An aspartate sat in the middle of the site, a negative charge on a helix otherwise rich in alanines, with a strand running alongside. This surface belonged to the target, a RelE/ParE family toxin from a type II toxin-antitoxin system of Sphingomonas, and the binder was a 117-residue nanobody. All structures and outcomes here were computed predictions, not laboratory measurements.

Target sequence: MTKILIFVTSLRTTAAARADIRNIRSYSKTAFGPQLARDYLDGLAAAFDRIAAKPQVGHPEAALGDLIRSVKYRSHRIYYRVEGDGILVVRVLRHARDRPSTVGSSQ

Starting nanobody: EVQLVESGGGLVQPGGSLTLSCAASGFTVDTSGMAWYRQAPGKKRELVAFIDRNDNPDYMDSVKGRFTISRDNAKNSVYLQMNSLRAEDTAVYYCAALLIDRGLISWGQGTLVTVSS

This is the structural model for those sequences.
């Protein structure tokens, strides 16, 4: 096999990433009400759009794997893997708990 | 069925302008990220312009100030206005729909832009 496709054709999420997103929705609704939670999740979806459009936008996560990258979205960080012609979102984790992983950032 | 049809490509002189159009069917452009990519012979595909579902555009550095992405929800279409064209803009241009809710990225067949004196 075989020809490698030159265009990205999919973006998918793991079960863990879907659980992360559900937890973000639930927490945000409790903490900020349904409108702000909806706005936060809309922005998260737009961040996924950006990853799909330009998979190289993310910071390389060499410690997690050669194909793993991450992108910051507000208080969270989206971890994803580029798999041939597809993208797999692996986790969406609170950035504040991993603050030392952000170069030059204290908050 | 999702379909994207690009049009508006052609031969143009350096410094000229073209408007590329992307007509979409099978989804509405106002609820998804939309992008223009290009591929010159022997080169990797590259993102040219992107507009997210919240109408925030982004551009590759070499086209900022020269190209504008926009959408027309009434016509279910996306456009790329290309000004101040240069020889290095010669490529096949592809429209793409970022249908992340369906887990896929859909591509058009491309339209050729040739910038030559």

Numbering ran sequentially along each chain, without an antibody scheme. At the start, the binder's CDR2 faced the helix, where R53 formed a salt bridge with that aspartate, target D49. CDR3 lay along target residues 8 to 11 and also reached the helix, while framework side chains covered target F7, A53 and K54.

## Trial 1: positions 30 and 105

When the binder took on D30->G and I105->V, its predicted engagement with the target was enhanced. Position 30 in CDR1 had no lasting contact before or after. In CDR3, valine kept isoleucine's packing against target V8 and T9 and its backbone hydrogen bond with T9, but no longer reached A52. The contacts did not explain the gain. Both edits were carried into the current lead.

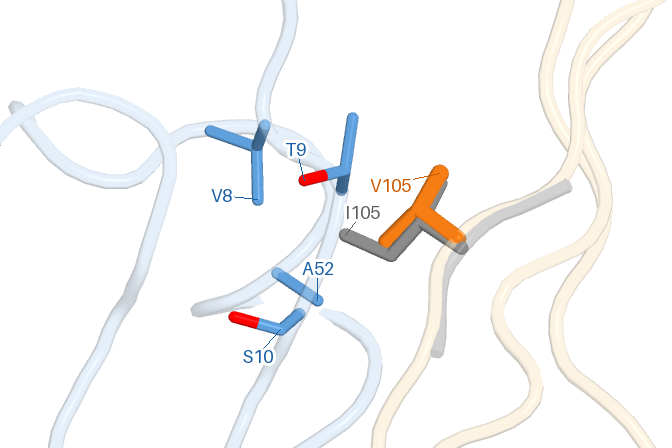
I105->V beside target V8, T9 and A52, with the old side chain gray, the new one orange and target residues blue. Only one of the repeated predictions is pictured each time, with dashes for its possible hydrogen bonds; a bond that most other predictions lack is treated as absent in the text.

## Trial 2: positions 53, 54 and 103

Predicted affinity after R53->V, N54->M and G103->Q was reduced. Valine kept the backbone hydrogen bond to target D49 but could not form the salt bridge, and glutamine lost glycine's backbone bond with target L11. Methionine traded a hydrogen bond to target D42 for packing against D42 and A46. The binder also shifted, leaving no single edit to blame.

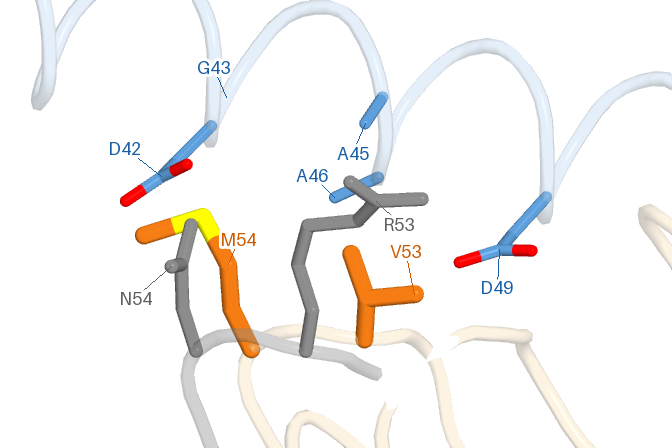
R53->V and N54->M near target D42, A45, A46 and D49.

## Trial 3: positions 100, 103 and 105

The complex bearing I100->H, G103->W and V105->S was predicted to be looser than with the current lead. Histidine gained hydrogen bonds to target D49, and tryptophan leaned on target S10 and R12. However, the binder moved, and positions 103 and 105 lost their backbone bonds with target L11 and T9. New backbone bonds from binder D101 apparently did not compensate.

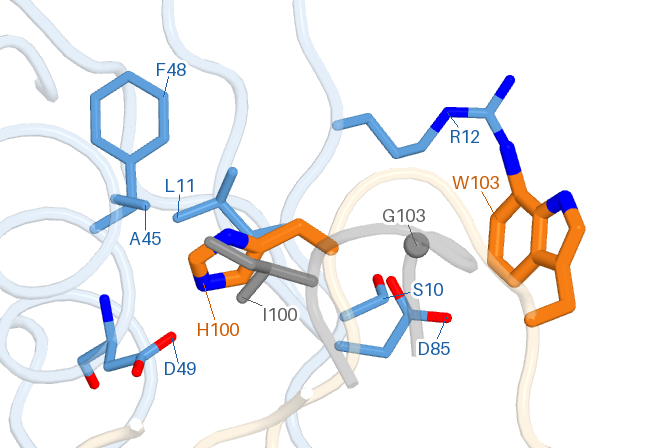
I100->H and G103->W among target S10, L11, R12, F48 and D49.

## Trial 4: positions 100 and 104

With I100->L and L104->Y, the binder's modelled engagement was impaired. Leucine still met target L11 and F48 but missed A45, while position 104 only grazed the target either way. Binder W107 also lost its hydrogen bond to the backbone of target V8, suggesting a disturbance beyond the edited residues.

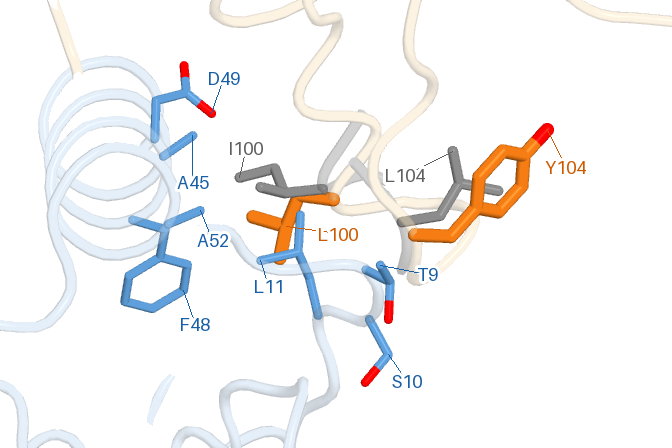
I100->L and L104->Y beside target T9, S10, L11, A45 and F48.

## Trial 5: positions 33, 53 and 98

Computed affinity after G33->K, R53->W and L98->I was greatly reduced. In the current lead, all three positions touched target D49: G33 in CDR1 through its backbone, R53 through backbone and charge, and L98 through packing. The variant could not be placed reliably, so disruption around that aspartate remained an inference.

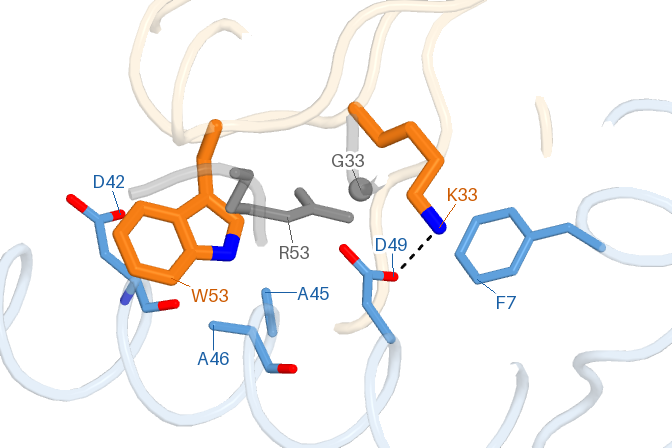
R53->W and G33->K with target D42, A45, A46 and D49.

## Trial 6: positions 53 and 54

The complex carrying R53->G and N54->G was expected to be far looser than with the current lead. No dependable binding arrangement emerged. Glycines offered no side chains to pair with target D49 or cover A45 and A46, and two in succession may also have made CDR2 too flexible.

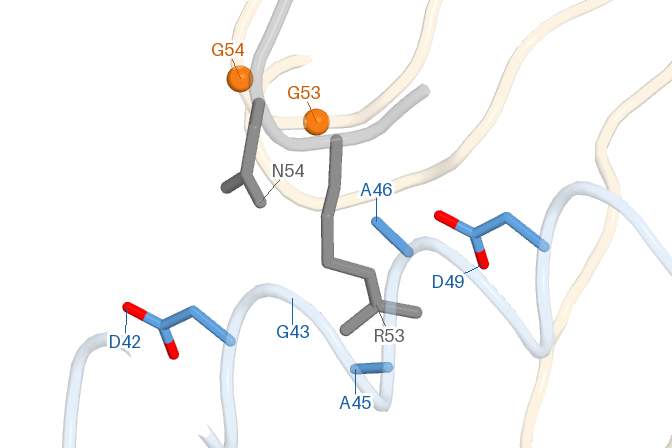
R53->G and N54->G, overlaid on the earlier pose, near target D42, A46 and D49.

## Trial 7: positions 98 and 100

Once the binder took on L98->D and I100->V, its predicted engagement was severely impaired. L98 had rested against target D49, A52 and A53, and I100 against target L11, A45 and F48. The new contacts were uncertain, but an aspartate at 98 would plausibly repel target D49 and be costly to bury against alanines.

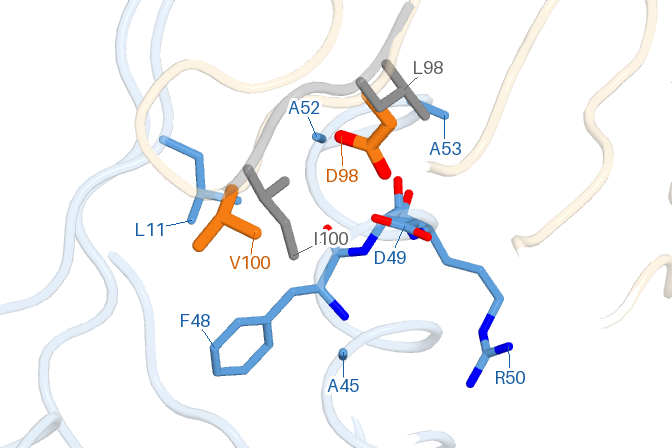
I100->V and L98->D, overlaid on the earlier pose, near target L11, F48, D49 and A53.

## Trial 8: positions 33, 53 and 105

Expected affinity after G33->R, R53->G and V105->Y fell sharply. The binder found no convincing position. Removing R53 eliminated its salt bridge with target D49, while arginine and tyrosine may have crowded the places where G33 had approached target D49 and V105 had met target V8 and T9.

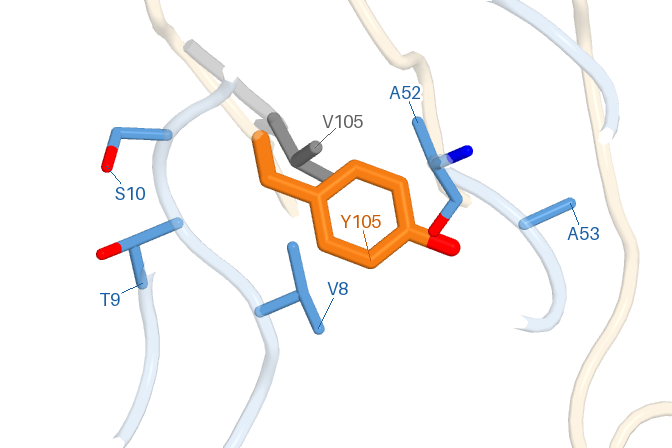
V105->Y, overlaid on the earlier pose, beside target V8, T9 and A52.

## Trial 9: positions 33 and 105

The modelled complex with G33->N and V105->S was much looser than with the current lead. Its geometry was unresolved even though binder R53 remained. Serine offered little nonpolar surface for target V8 and T9, and asparagine may have hindered the backbone's approach to target D49.

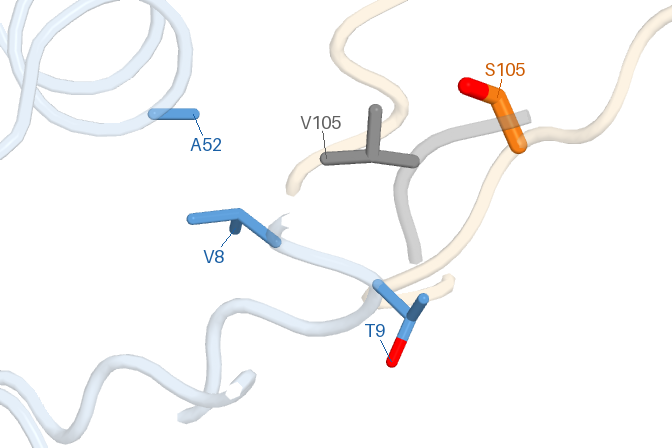
V105->S, overlaid on the earlier pose, beside target V8, T9 and A52.

## Trial 10: positions 54 and 100

When the binder acquired N54->L and I100->V, its predicted engagement was enhanced. Leucine replaced a hydrogen bond to the backbone of target D42 with packing against D42 and A46, plausibly a better match for that stretch of helix. Valine gave up target A45 but kept L11 and F48. Both edits joined the current lead. Valine's acceptance here also pointed to L98->D as the likelier problem in trial 7.

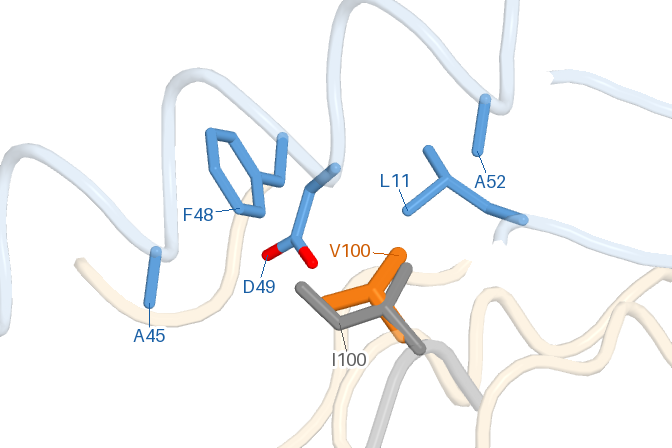
I100->V beside target L11, A45 and F48.

## Trial 11: positions 100 and 103

Predicted affinity after V100->M and G103->N was greatly reduced. Methionine touched target L11 and F48, as valine had. Asparagine rested against target L11 but lost glycine's backbone hydrogen bond with it. That loss may have mattered, despite a new bond from binder R45 to the backbone of target L5.

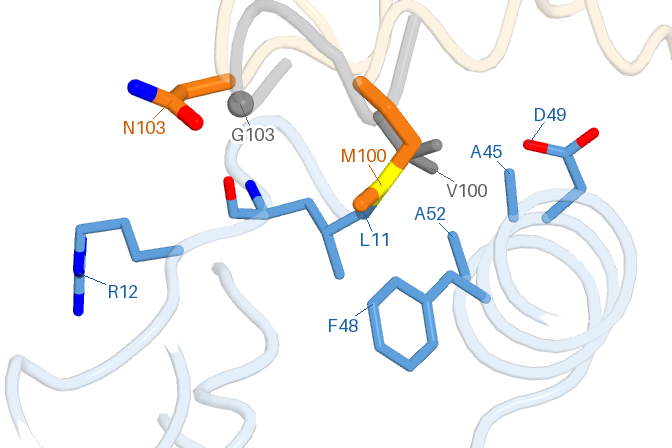
V100->M and G103->N near target L11, R12 and F48.

## Trial 12: positions 33 and 103

The complex bearing G33->P and G103->P was predicted to be far looser than with the current lead. Proline has no backbone NH to donate, and both glycines' hydrogen bonds, to target D49 and L11, disappeared. P33 still touched target D49, but the binder shifted, and Y37, R45 and V100 each lost a contact with the target.

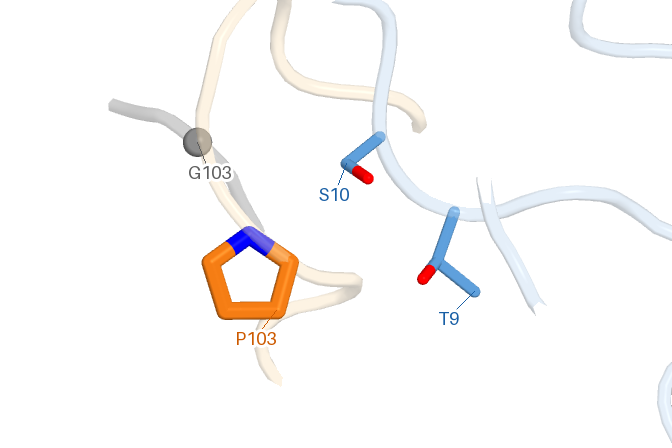
G103->P near target T9 and S10, with the old binder overlaid on the new pose.

## Trial 13: positions 57, 58 and 104

With P57->I, D58->E and L104->K, the binder's computed engagement was enhanced. D58 in CDR2 had paired with target R50 at the start but had no stable contact in the current lead. Glutamate, one methylene longer, lay against target R50 and formed salt bridges with both R50 and K54. Position 57 stayed clear of the target and 104 still only brushed it, so E58 was the likeliest contributor, though never tested alone. All three edits were carried forward.

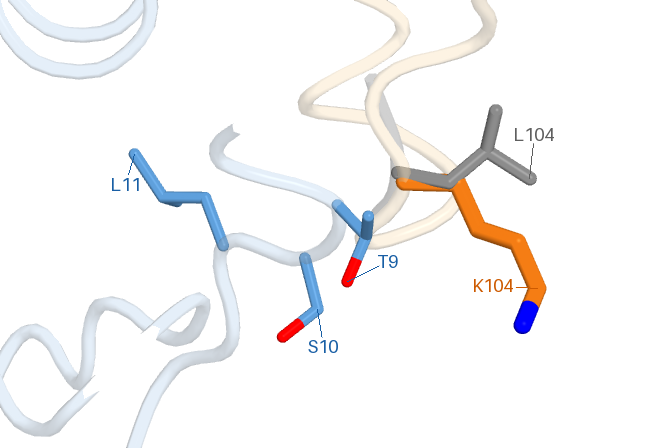
L104->K alongside target T9, S10 and L11.

## Trial 14: positions 54 and 103

Modelled affinity after L54->F and G103->T dropped steeply. Phenylalanine added target G43 to leucine's contacts, and threonine preserved the backbone bond with target L11. Binder L99 gained packing too, but binder D52 lost target A46, and R53 lost target A45 and A46. The larger ring may have pushed its neighbours off the helix, although threonine could not be excluded as a cause.

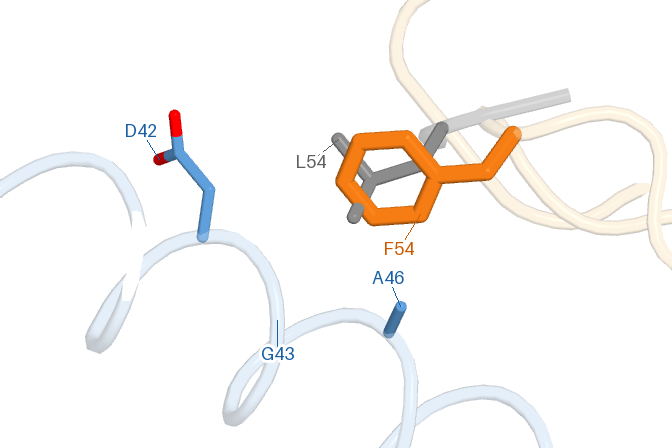
L54->F beside target D42, G43 and A46.

## Trial 15: positions 54 and 58

The complex carrying L54->H and E58->D was expected to be looser than with the current lead. Histidine kept target D42 but lost A46, and binder R53 lost its backbone bond to target D49. Returning to aspartate at 58 removed the salt bridges with target R50 and K54, supporting the idea that reach mattered as well as charge.

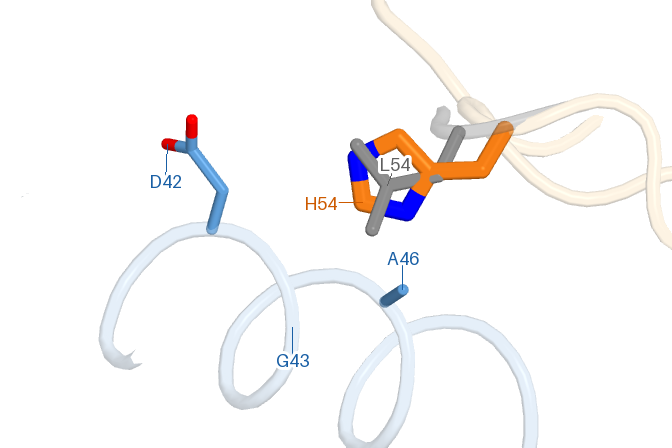
L54->H beside target D42, G43 and A46.

## Trial 16: positions 33, 54 and 98

When the binder took on G33->V, L54->E and L98->V, its predicted engagement was badly impaired. No trustworthy placement remained, and each edit offered a possible reason. V33 added bulk near target D49, E54 brought a like charge toward target D42, and V98 shortened the side chain covering target A52 and A53.

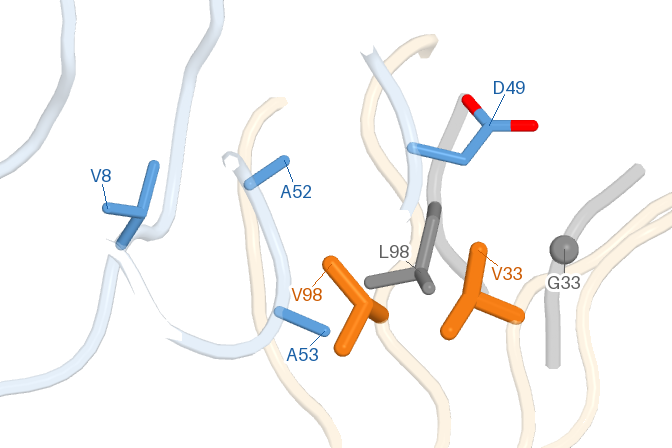
L98->V and G33->V with target V8, D49, A52 and A53.

## Trial 17: positions 33 and 54

Computed affinity after G33->N and L54->K was much reduced. Lysine might in principle have paired with target D42, but the model gave no credible arrangement in which to check. Losing leucine's packing may have hurt, as may G33->N, which had also accompanied the large loss in trial 9.

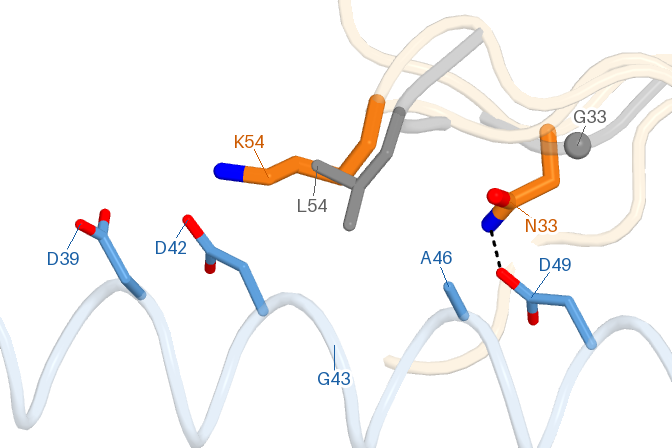
L54->K and G33->N with target D39, D42, A46 and D49.

## Trial 18: positions 33 and 103

The modelled complex bearing G33->H and G103->W was far looser than with the current lead. Rings replaced two glycines whose backbones had bonded to target D49 and L11. Crowding was a reasonable inference, although the variant's position was too uncertain to show it.

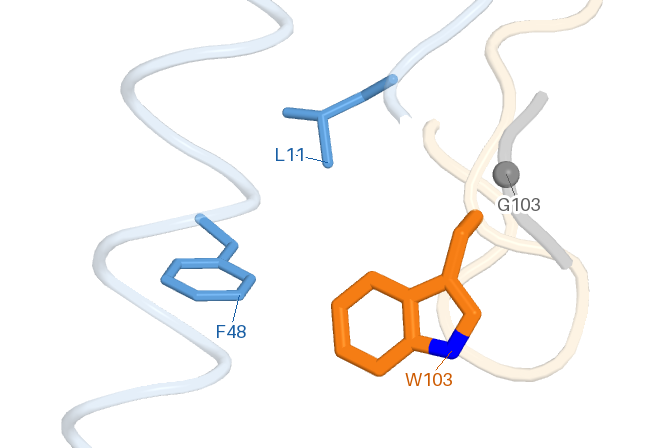
G103->W, overlaid on the earlier pose, near target L11 and F48.

## What the target asked of a binder

The best design came from trial 13 and was predicted to bind far better than the start, with a confidently modelled interface. It carried D30->G, N54->L, P57->I, D58->E, I100->V, L104->K and I105->V.

Final sequence: EVQLVESGGGLVQPGGSLTLSCAASGFTVGTSGMAWYRQAPGKKRELVAFIDRLDNIEYMDSVKGRFTISRDNAKNSVYLQMNSLRAEDTAVYYCAALLVDRGKVSWGQGTLVTVSS

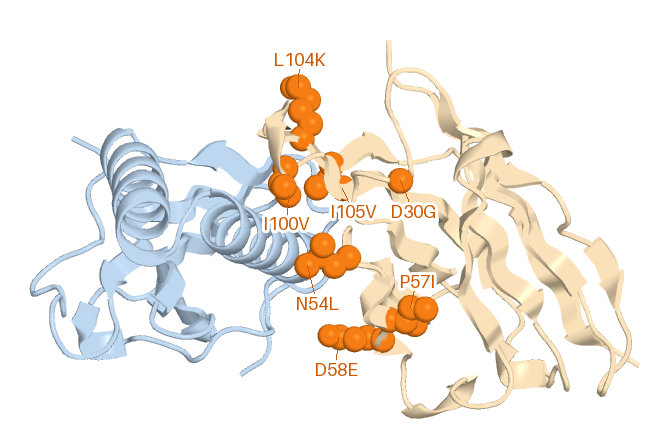
The whole final complex, with the target pale blue, the binder pale orange and side chains that differ from the start as orange spheres.

Along the helix, the predictions favored complementary charges with enough reach: arginine at binder 53 for target D49, and glutamate at 58 for target R50 and K54. Around these they favored moderately sized nonpolar side chains, with leucine at 54 against target D42 and A46, leucine at 98 against target A52 and A53, and valine at 100 against target L11 and F48. Binder Y37, R45, L47, F50 and W107 completed the interface but were never edited.

They also favored close backbone contact, with glycine at 33 bonding to target D49, glycine at 103 to target L11, and valine at 105 to target T9. Every variant that replaced either glycine fared worse. Other changes to avoid, by these predictions, were removing R53, putting a ring or a charge at 54, replacing L98, and placing serine or tyrosine at 105. Because edits always came in groups, each preference remained an inference from their combined effects.